# Editing a minibinder against a DUF5655 domain-containing protein

The target was a DUF5655 domain-containing protein from Planctomycetota.

Target sequence: MSDFEERLKQAAARGANRASQSMSEADRKKAEQEVLKGLHSKYRLVLSERIEQVMRKVIDLFPGFRFQTVFGESGWGAACMRDDLVLRKGQRENRYSRFEMAVRPLNEFYVLDLQAKGTIANRELLTRSFYQPLGEVDLDKFKELVEQWSLAYAELYTANR

Starting binder: GVRAIYRDADGNEREVNFEDVTPEDYARMSLAELASLFAAGGRAVDRLAEERRREDEERRRRQ

Structure prediction before any mutation:
Amino acid sequence: MSDFEERLKQAAARGANRASQSMSEADRKKAEQEVLKGLHSKYRLVLSERIEQVMRKVIDLFPGFRFQTVFGESGWGAACMRDDLVLRKGQRENRYSRFEMAVRPLNEFYVLDLQAKGTIANRELLTRSFYQPLGEVDLDKFKELVEQWSLAYAELYTANR
Amino acid sequence: GVRAIYRDADGNEREVNFEDVTPEDYARMSLAELASLFAAGGRAVDRLAEERRREDEERRRRQ
């Protein structure tokens, strides 16, 4: 085999190795992203079930709240809300209270993002958020926050209603 | 639960309850198996979410 033919075969082998390595890295990255997307879906399902359970307990404690599932731009979760008509200085006034918790939709940063907002008698008195990268999620921590934020809302509601 | 059908390393289809898959299970699976499992599981969760949304809307219209 001529020296040139041998050098040509070596160059082709180097090219094939680079192409194989590049395809393997691209395939691996695609697979990892697919896993993260599915993991977000799994965590969102688990947390939404816990959020619903906790929301129903808030409603049990405070008759007059109505339950609502949350599905939309704010994410997947649940809320409870109530309207109260109050006579003040001879005029009717509506006082709105709402507690909402939701897992945000998947974004380009691949995080699990839990958010809560609490309005009491027309005043926003509770705002919470917590996120972790999907590969580093401590799901028990998120479940604890769902409980803690609900307790915080219940305390605030009782004090400010 | 949410059922997912994925392809294992041998090419066989496997069925699992997606909610019950644990980190110990992940550690025993190849990346390709994980991608198959989570793609199928994610689609199943999305279908369930849409079904629950439609049921909630229907319930509200009847009340």

All structures and binding changes described here were predicted by computation, not observed in experiments.

## Round 1: p.Leu31Ala, p.Ala35Phe, p.Val45Ala and p.Ala49Asn

For these four edits, the predicted outcome was a large loss of affinity. In the parent, here the starting design, Leu31 lay against target Arg28, Ala31 and Glu32, and Ala35 against target Ala31. Further along the binder's second helix, Val45 met target Ser41, Leu45 and Trp76, and Ala49 shared that tryptophan.

The variant could not be placed reliably on the target. Altering four nonpolar contacts may have spoiled the helix's fit, but no single edit could be blamed.

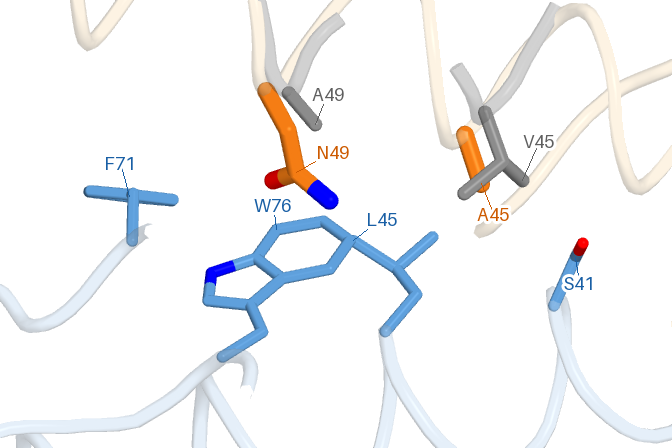
The edits p.Val45Ala and p.Ala49Asn, overlaid on the parent's pose, with old side chains gray, new ones orange, and target Ser41, Leu45, Phe71 and Trp76 blue. These views use one predicted model apiece and draw its polar contacts as dashes; the discussion ignores those that don't recur across predictions.

## Round 2: p.Phe38Met and p.Ala39Lys

With p.Phe38Met and p.Ala39Lys, the modelled association seemed to improve. Binder Met38 covered target Val35, Gly38 and Leu39 as phenylalanine had, while Lys39 only grazed target Glu34, where alanine had rested. Binder Leu34 gained contact with target Val35, and Arg52 formed a salt bridge to target Glu52, although Asp56 lost its packing against target Thr69.

Flexible methionine may have let the helix settle better than a rigid ring did, though neither edit was tested alone. Both were carried forward in the new parent.

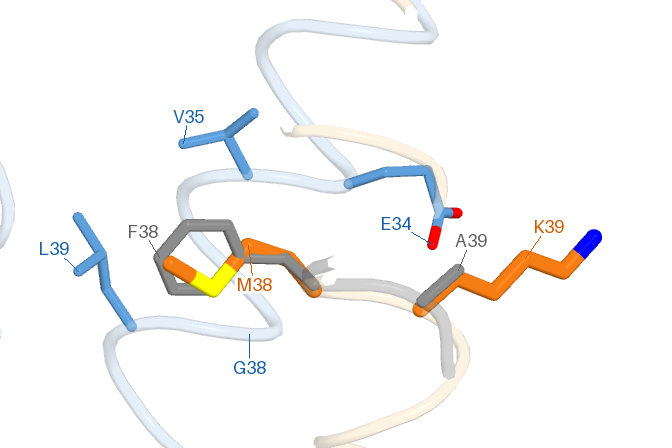
The edits p.Phe38Met and p.Ala39Lys beside target Glu34, Val35, Gly38 and Leu39.

## Round 3: p.Phe18Leu, p.Leu31Lys, p.Val45Asp and p.Arg53Ile

This combination was expected to weaken the complex severely. The parent's Phe18 leaned on target Lys42 and its Arg53 on target Phe71, while Leu31 and Val45 supplied nonpolar packing. No dependable arrangement emerged for the variant. Burying a charge is costly, so aspartate facing target Leu45 was one plausible cause among several.

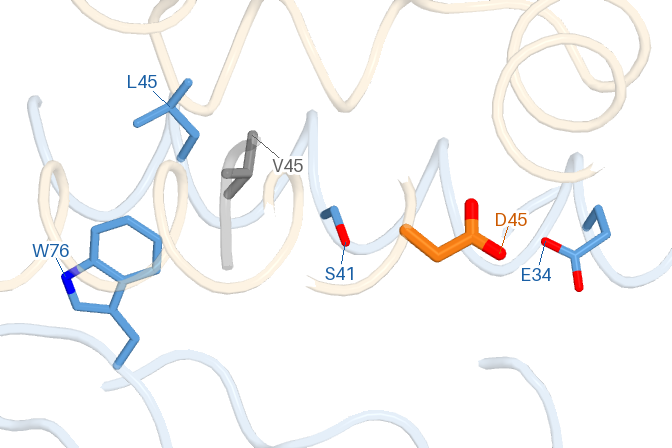
The edit p.Val45Asp, overlaid on the parent's pose, near target Glu34, Ser41, Leu45 and Trp76.

## Round 4: p.Gly1Ser and p.Glu19Pro

The prediction for p.Gly1Ser with p.Glu19Pro was a steep drop in affinity. Binder Gly1 had no lasting target contact, whereas Glu19, in a loop, touched target Leu45 and sat near the like-charged target Glu49. The variant's position was uncertain. Proline restricts the backbone and removes an amide hydrogen, so it may have distorted the loop, though its effect was not isolated.

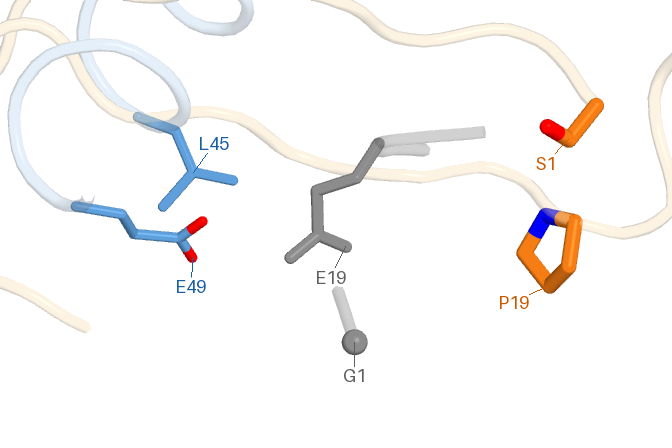
The edits p.Glu19Pro and p.Gly1Ser, overlaid on the parent's pose, with target Leu45 and Glu49.

## Round 5: p.Val21His and p.Arg52Asn

With p.Val21His and p.Arg52Asn, the computed association appeared to deteriorate sharply. The backbone of binder Val21 had hydrogen-bonded to target Lys42, and binder Arg52 had paired with target Glu52. Short, neutral asparagine cannot form that salt bridge, but without a trustworthy structure the effects of the two edits remained unclear.

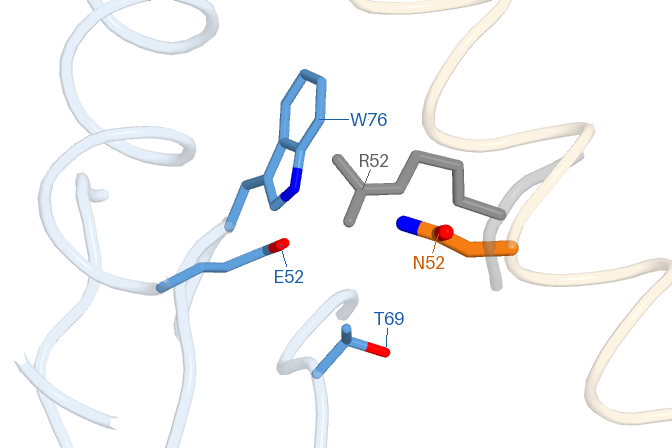
The edit p.Arg52Asn, overlaid on the parent's pose, near target Glu52, Thr69 and Trp76.

## Round 6: p.Leu37Val

The edit p.Leu37Val was expected to weaken the complex. Neither side chain touched the target consistently, so the contacts did not explain the result. Valine is smaller and less suited to helices than leucine, and may have unsettled the binder's own second helix.

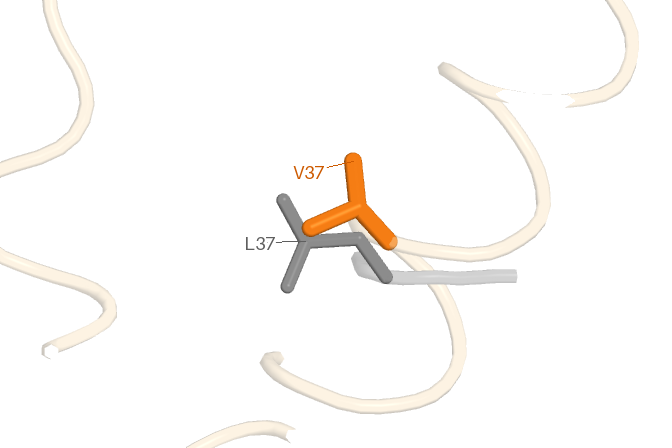
The edit p.Leu37Val, with no target residue close enough to draw.

## Round 7: p.Gly42Asp

For p.Gly42Asp, the predicted outcome was a large loss of affinity. Binder Gly42, in the second helix, just brushed target Ser41, and the variant found no convincing placement. Glycine probably let the binder and target helices approach closely, leaving little room for a charged side chain. A position with hardly any contact can still matter.

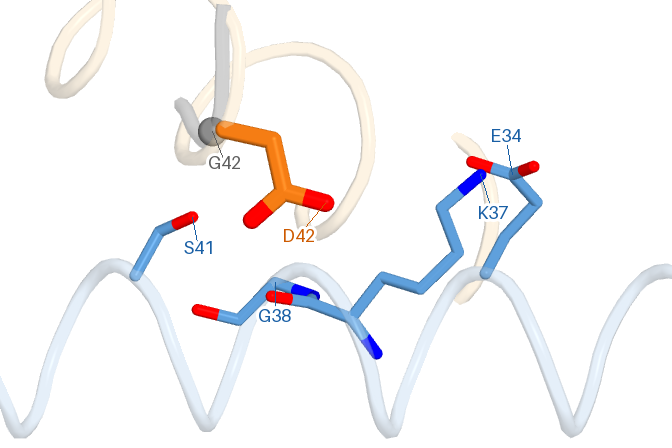
The edit p.Gly42Asp, overlaid on the parent's pose, near target Glu34, Lys37, Gly38 and Ser41.

## Round 8: p.Leu31Tyr, p.Glu50Met, p.Arg52His and p.Arg60Leu

With these four edits, the modelled association seemed far poorer. Besides the Leu31 packing and Arg52 salt bridge, the parent had Glu50 skimming target Phe71, and Arg60 lying against target Gln68 while hydrogen-bonding to the backbone of target Thr69. The variant's contacts could not be established, and the damage could have arisen at any of these points along the helix.

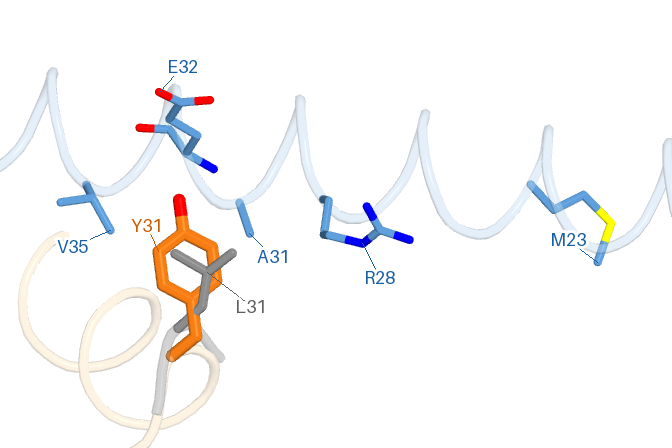
The edit p.Leu31Tyr near target Met23, Arg28, Ala31, Glu32 and Val35.

## Round 9: p.Leu31Met

On its own, p.Leu31Met was predicted to loosen the complex. Methionine kept leucine's contacts with target Ala31 and Glu32 but lost target Arg28, and the bridge from binder Arg52 to target Glu52 disappeared. Since both side chains are nonpolar, leucine's branched shape seemed to matter here. The round 2 design remained the parent.

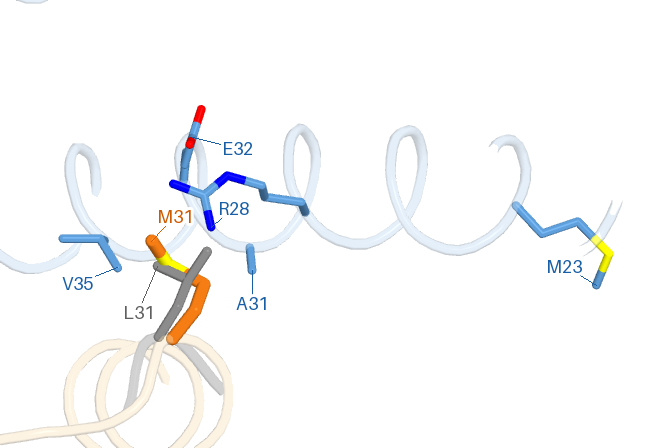
The edit p.Leu31Met near target Met23, Arg28, Ala31, Glu32 and Val35.

## Round 10: p.Glu19Val

The predicted result of p.Glu19Val was a gain of affinity. Glutamate had touched target Leu45 close to the negative target Glu49, whereas valine settled against target Val46. Binder Leu48 picked up target Leu45, and binder Arg52 regained the salt bridge to target Glu49 that it had made in the starting design.

Replacing a repelling charge with nonpolar packing probably helped. Proline had also removed the charge in round 4, but valine constrains the backbone far less. The edit joined the parent.

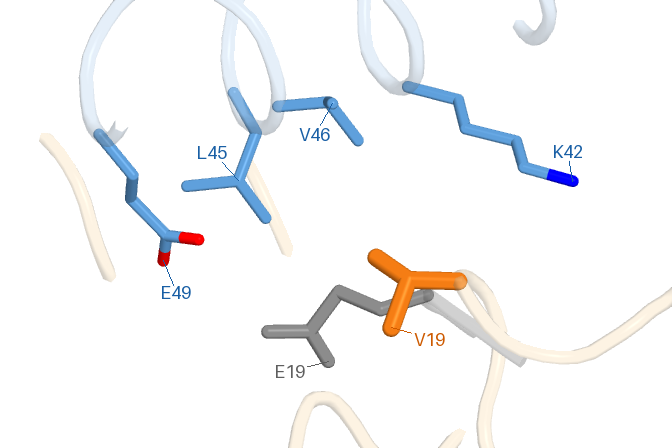
The edit p.Glu19Val beside target Lys42, Leu45, Val46 and Glu49.

## Round 11: p.Arg53Gln

With p.Arg53Gln, the computed association seemed to hold. Glutamine rested on target Phe71 as arginine had, suggesting that this contact did not need a positive charge. The parent kept Arg53.

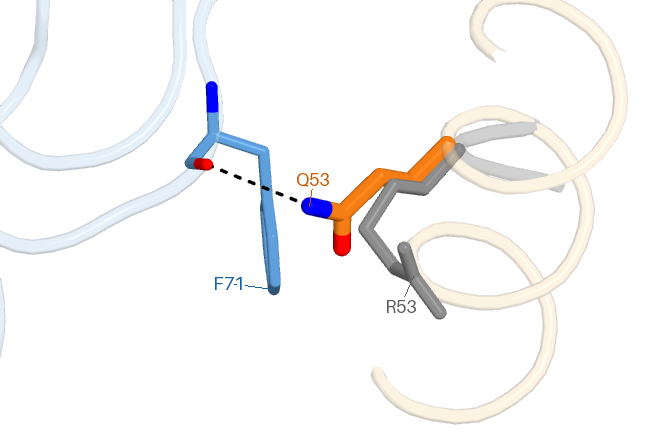
The edit p.Arg53Gln beside target Phe71.

## Round 12: p.Val21Asp, p.Lys39Tyr, p.Ala49Val and p.Arg53Lys

Together, these edits were expected to weaken the complex. Binder Asp21 preserved the backbone hydrogen bond to target Lys42, Tyr39 met target Glu34 more fully than lysine had, and Lys53 stayed on target Phe71. However, binder position 49 switched from target Trp76 to Phe71, and binder Tyr26 lost its packing against target Leu39. The binder may have shifted unfavorably, though the responsible edit was unknown.

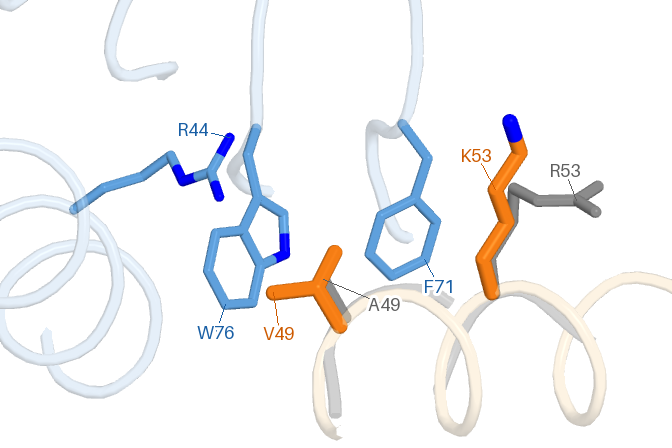
The edits p.Ala49Val and p.Arg53Lys near target Arg44, Phe71 and Trp76.

## Round 13: p.Ala32Leu

For p.Ala32Leu, the prediction was a large fall in affinity. Binder Ala32, in the second helix, had no persistent target contact, while leucine reached target Met23. That added contact did not explain the loss. The extra bulk might have disturbed the seating of neighboring binder Leu31.

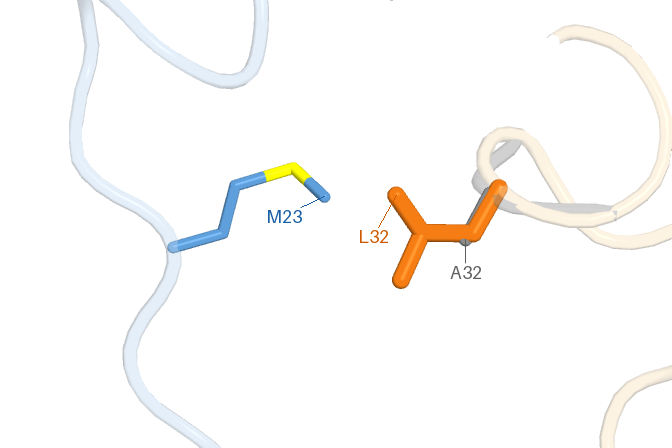
The edit p.Ala32Leu beside target Met23.

## Round 14: p.Arg52Glu

With p.Arg52Glu, the modelled association appeared to worsen. The salt bridge to target Glu49 gave way to contact with target Phe71, and binder Leu48 came off target Leu45. A negative charge likely suited this acidic region poorly, consistent with the earlier losses in combinations that removed the arginine.

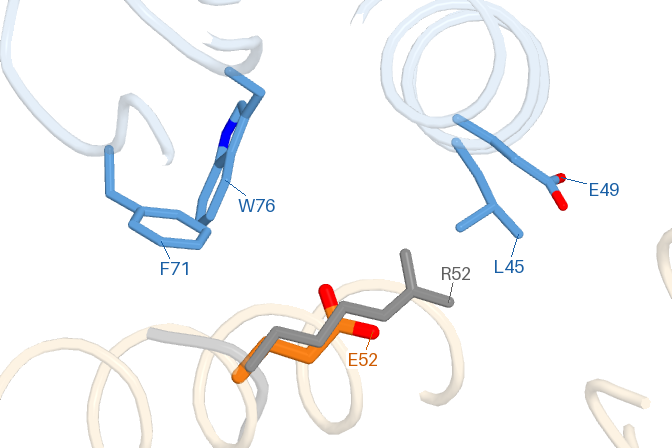
The edit p.Arg52Glu near target Leu45, Glu49, Phe71 and Trp76.

## Round 15: p.Tyr26Met

The edit p.Tyr26Met was expected to strengthen the complex. Tyr26, in the binder's first helix, had touched target Leu39 and hydrogen-bonded to target Lys42. Methionine retained only the Leu39 contact, but the backbone of binder Val19 gained a hydrogen bond to that lysine. Removing the tyrosine may have freed the lysine to engage the binder's loop more fully. This variant became the parent.

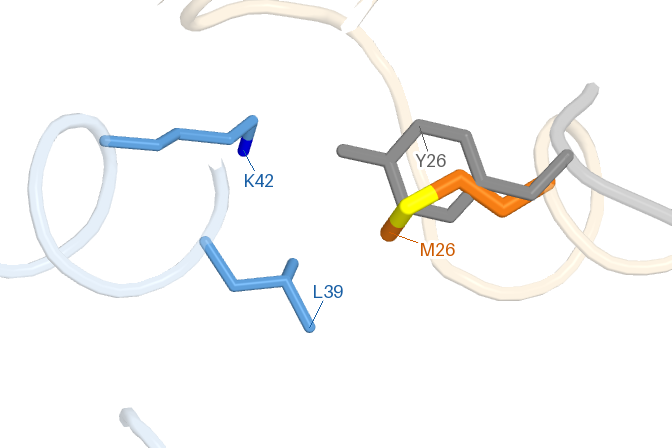
The edit p.Tyr26Met beside target Leu39 and Lys42.

## Round 16: p.Arg53Ala

The predicted outcome of p.Arg53Ala was a loss of affinity. Alanine still touched target Phe71, but binder Leu48 lost contact with target Leu45. Given that glutamine had been tolerated, side-chain length seemed more important here than charge.

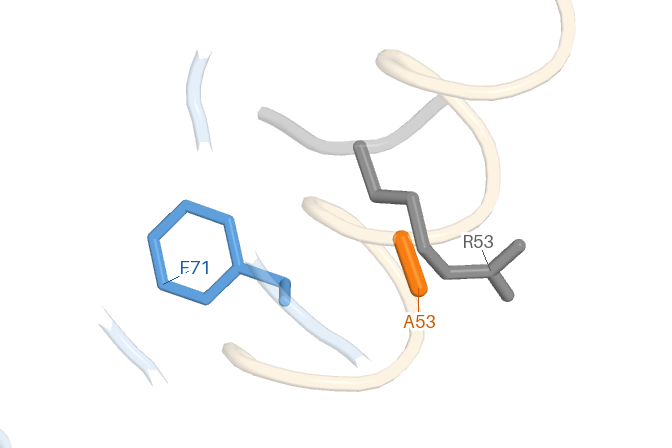
The edit p.Arg53Ala beside target Phe71.

## Round 17: p.Asp56Ala

With p.Asp56Ala, the computed association looked about the same. Aspartate's hydrogen bond to target Thr69 was replaced by glancing contacts with target Thr69 and Phe71, and binder Arg52 gained packing against that ring. The hydrogen bond either contributed little or was compensated for. The parent stayed as it was.

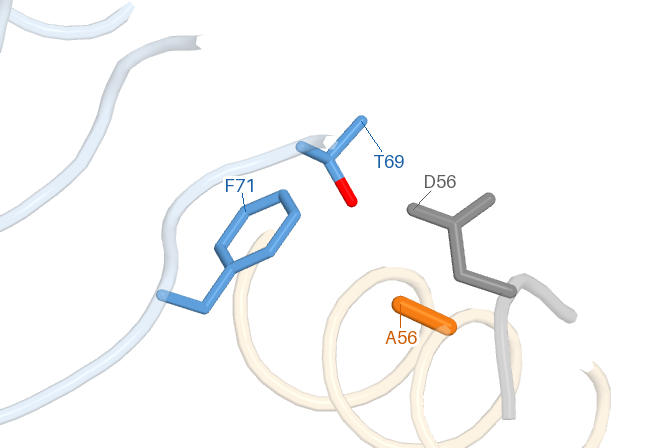
The edit p.Asp56Ala near target Thr69 and Phe71.

## Round 18: p.Asn17Asp, p.Pro23Asn, p.Ala49Leu and p.Asp56Ala

This set of edits was predicted to strengthen the complex. Binder position 17, in a strand, still had no stable target contact, while Asn23 in the first helix newly brushed target Tyr43. Binder Leu49 lay against target Arg44 and Leu45, whereas alanine had met target Trp76. Binder Ala56 traded the hydrogen bond to target Thr69 for packing against target Phe71.

Leucine's longer nonpolar reach, which neither asparagine nor valine offered, was a plausible contributor, but it was never tested alone. All four edits were kept.

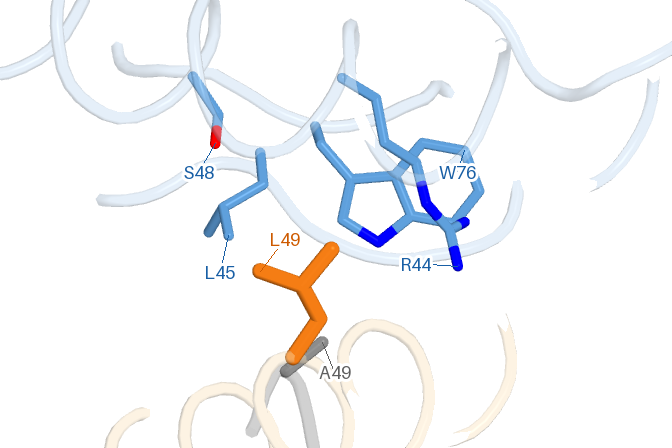
The edit p.Ala49Leu near target Arg44, Leu45, Ser48 and Trp76.

## The resulting design

The round 18 variant was the best overall, with a confidently modelled interface and far better predicted binding than the start. It carried p.Asn17Asp, p.Glu19Val, p.Pro23Asn, p.Tyr26Met, p.Phe38Met, p.Ala39Lys, p.Ala49Leu and p.Asp56Ala.

Final binder: GVRAIYRDADGNEREVDFVDVTNEDMARMSLAELASLMKAGGRAVDRLLEERRREAEERRRRQ

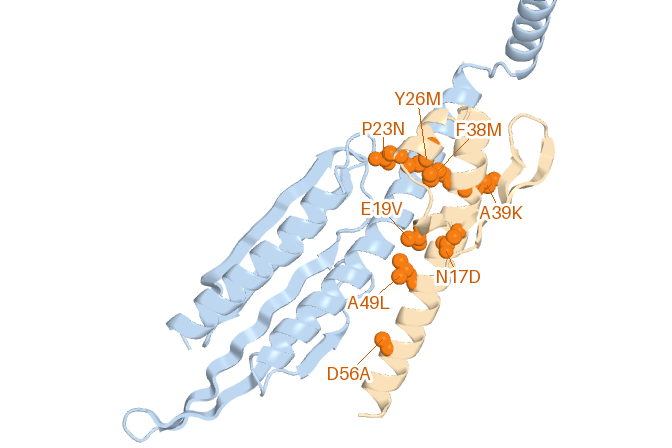
The whole final complex, with the target pale blue, the binder pale orange, and side chains that differ from the start as orange spheres.

## What this target wants from a binder

The predictions favored a largely nonpolar face on the binder's second helix. Binder Leu31, Leu34, Ala35 and Met38 covered the target helix from Arg28 to Leu39, with leucine preferred over methionine at position 31. Binder Val45, Leu48 and Leu49 gathered around target Leu45. Binder Arg53 and Ala56 met target Phe71, and at position 53 glutamine served about as well as arginine, whereas alanine did not.

Around that face, the predictions favored complementary polar groups, notably binder Arg52 opposite target Glu49. The best model also paired binder Asp46 with target Arg44 and Ser41, and binder Arg60 with the backbone of target Thr69, though neither position was edited alone. Target Lys42 was held by binder Phe18 and the backbones of Val19 and Val21. Nearby on the binder, valine was preferred to glutamate at position 19, and methionine to tyrosine at 26.

The single edits argued against leucine at binder position 32, valine at 37, aspartate in place of Gly42 and charge reversal at 52. Proline at 19 and charges at 31 or 45 also looked risky, although they appeared only in combinations.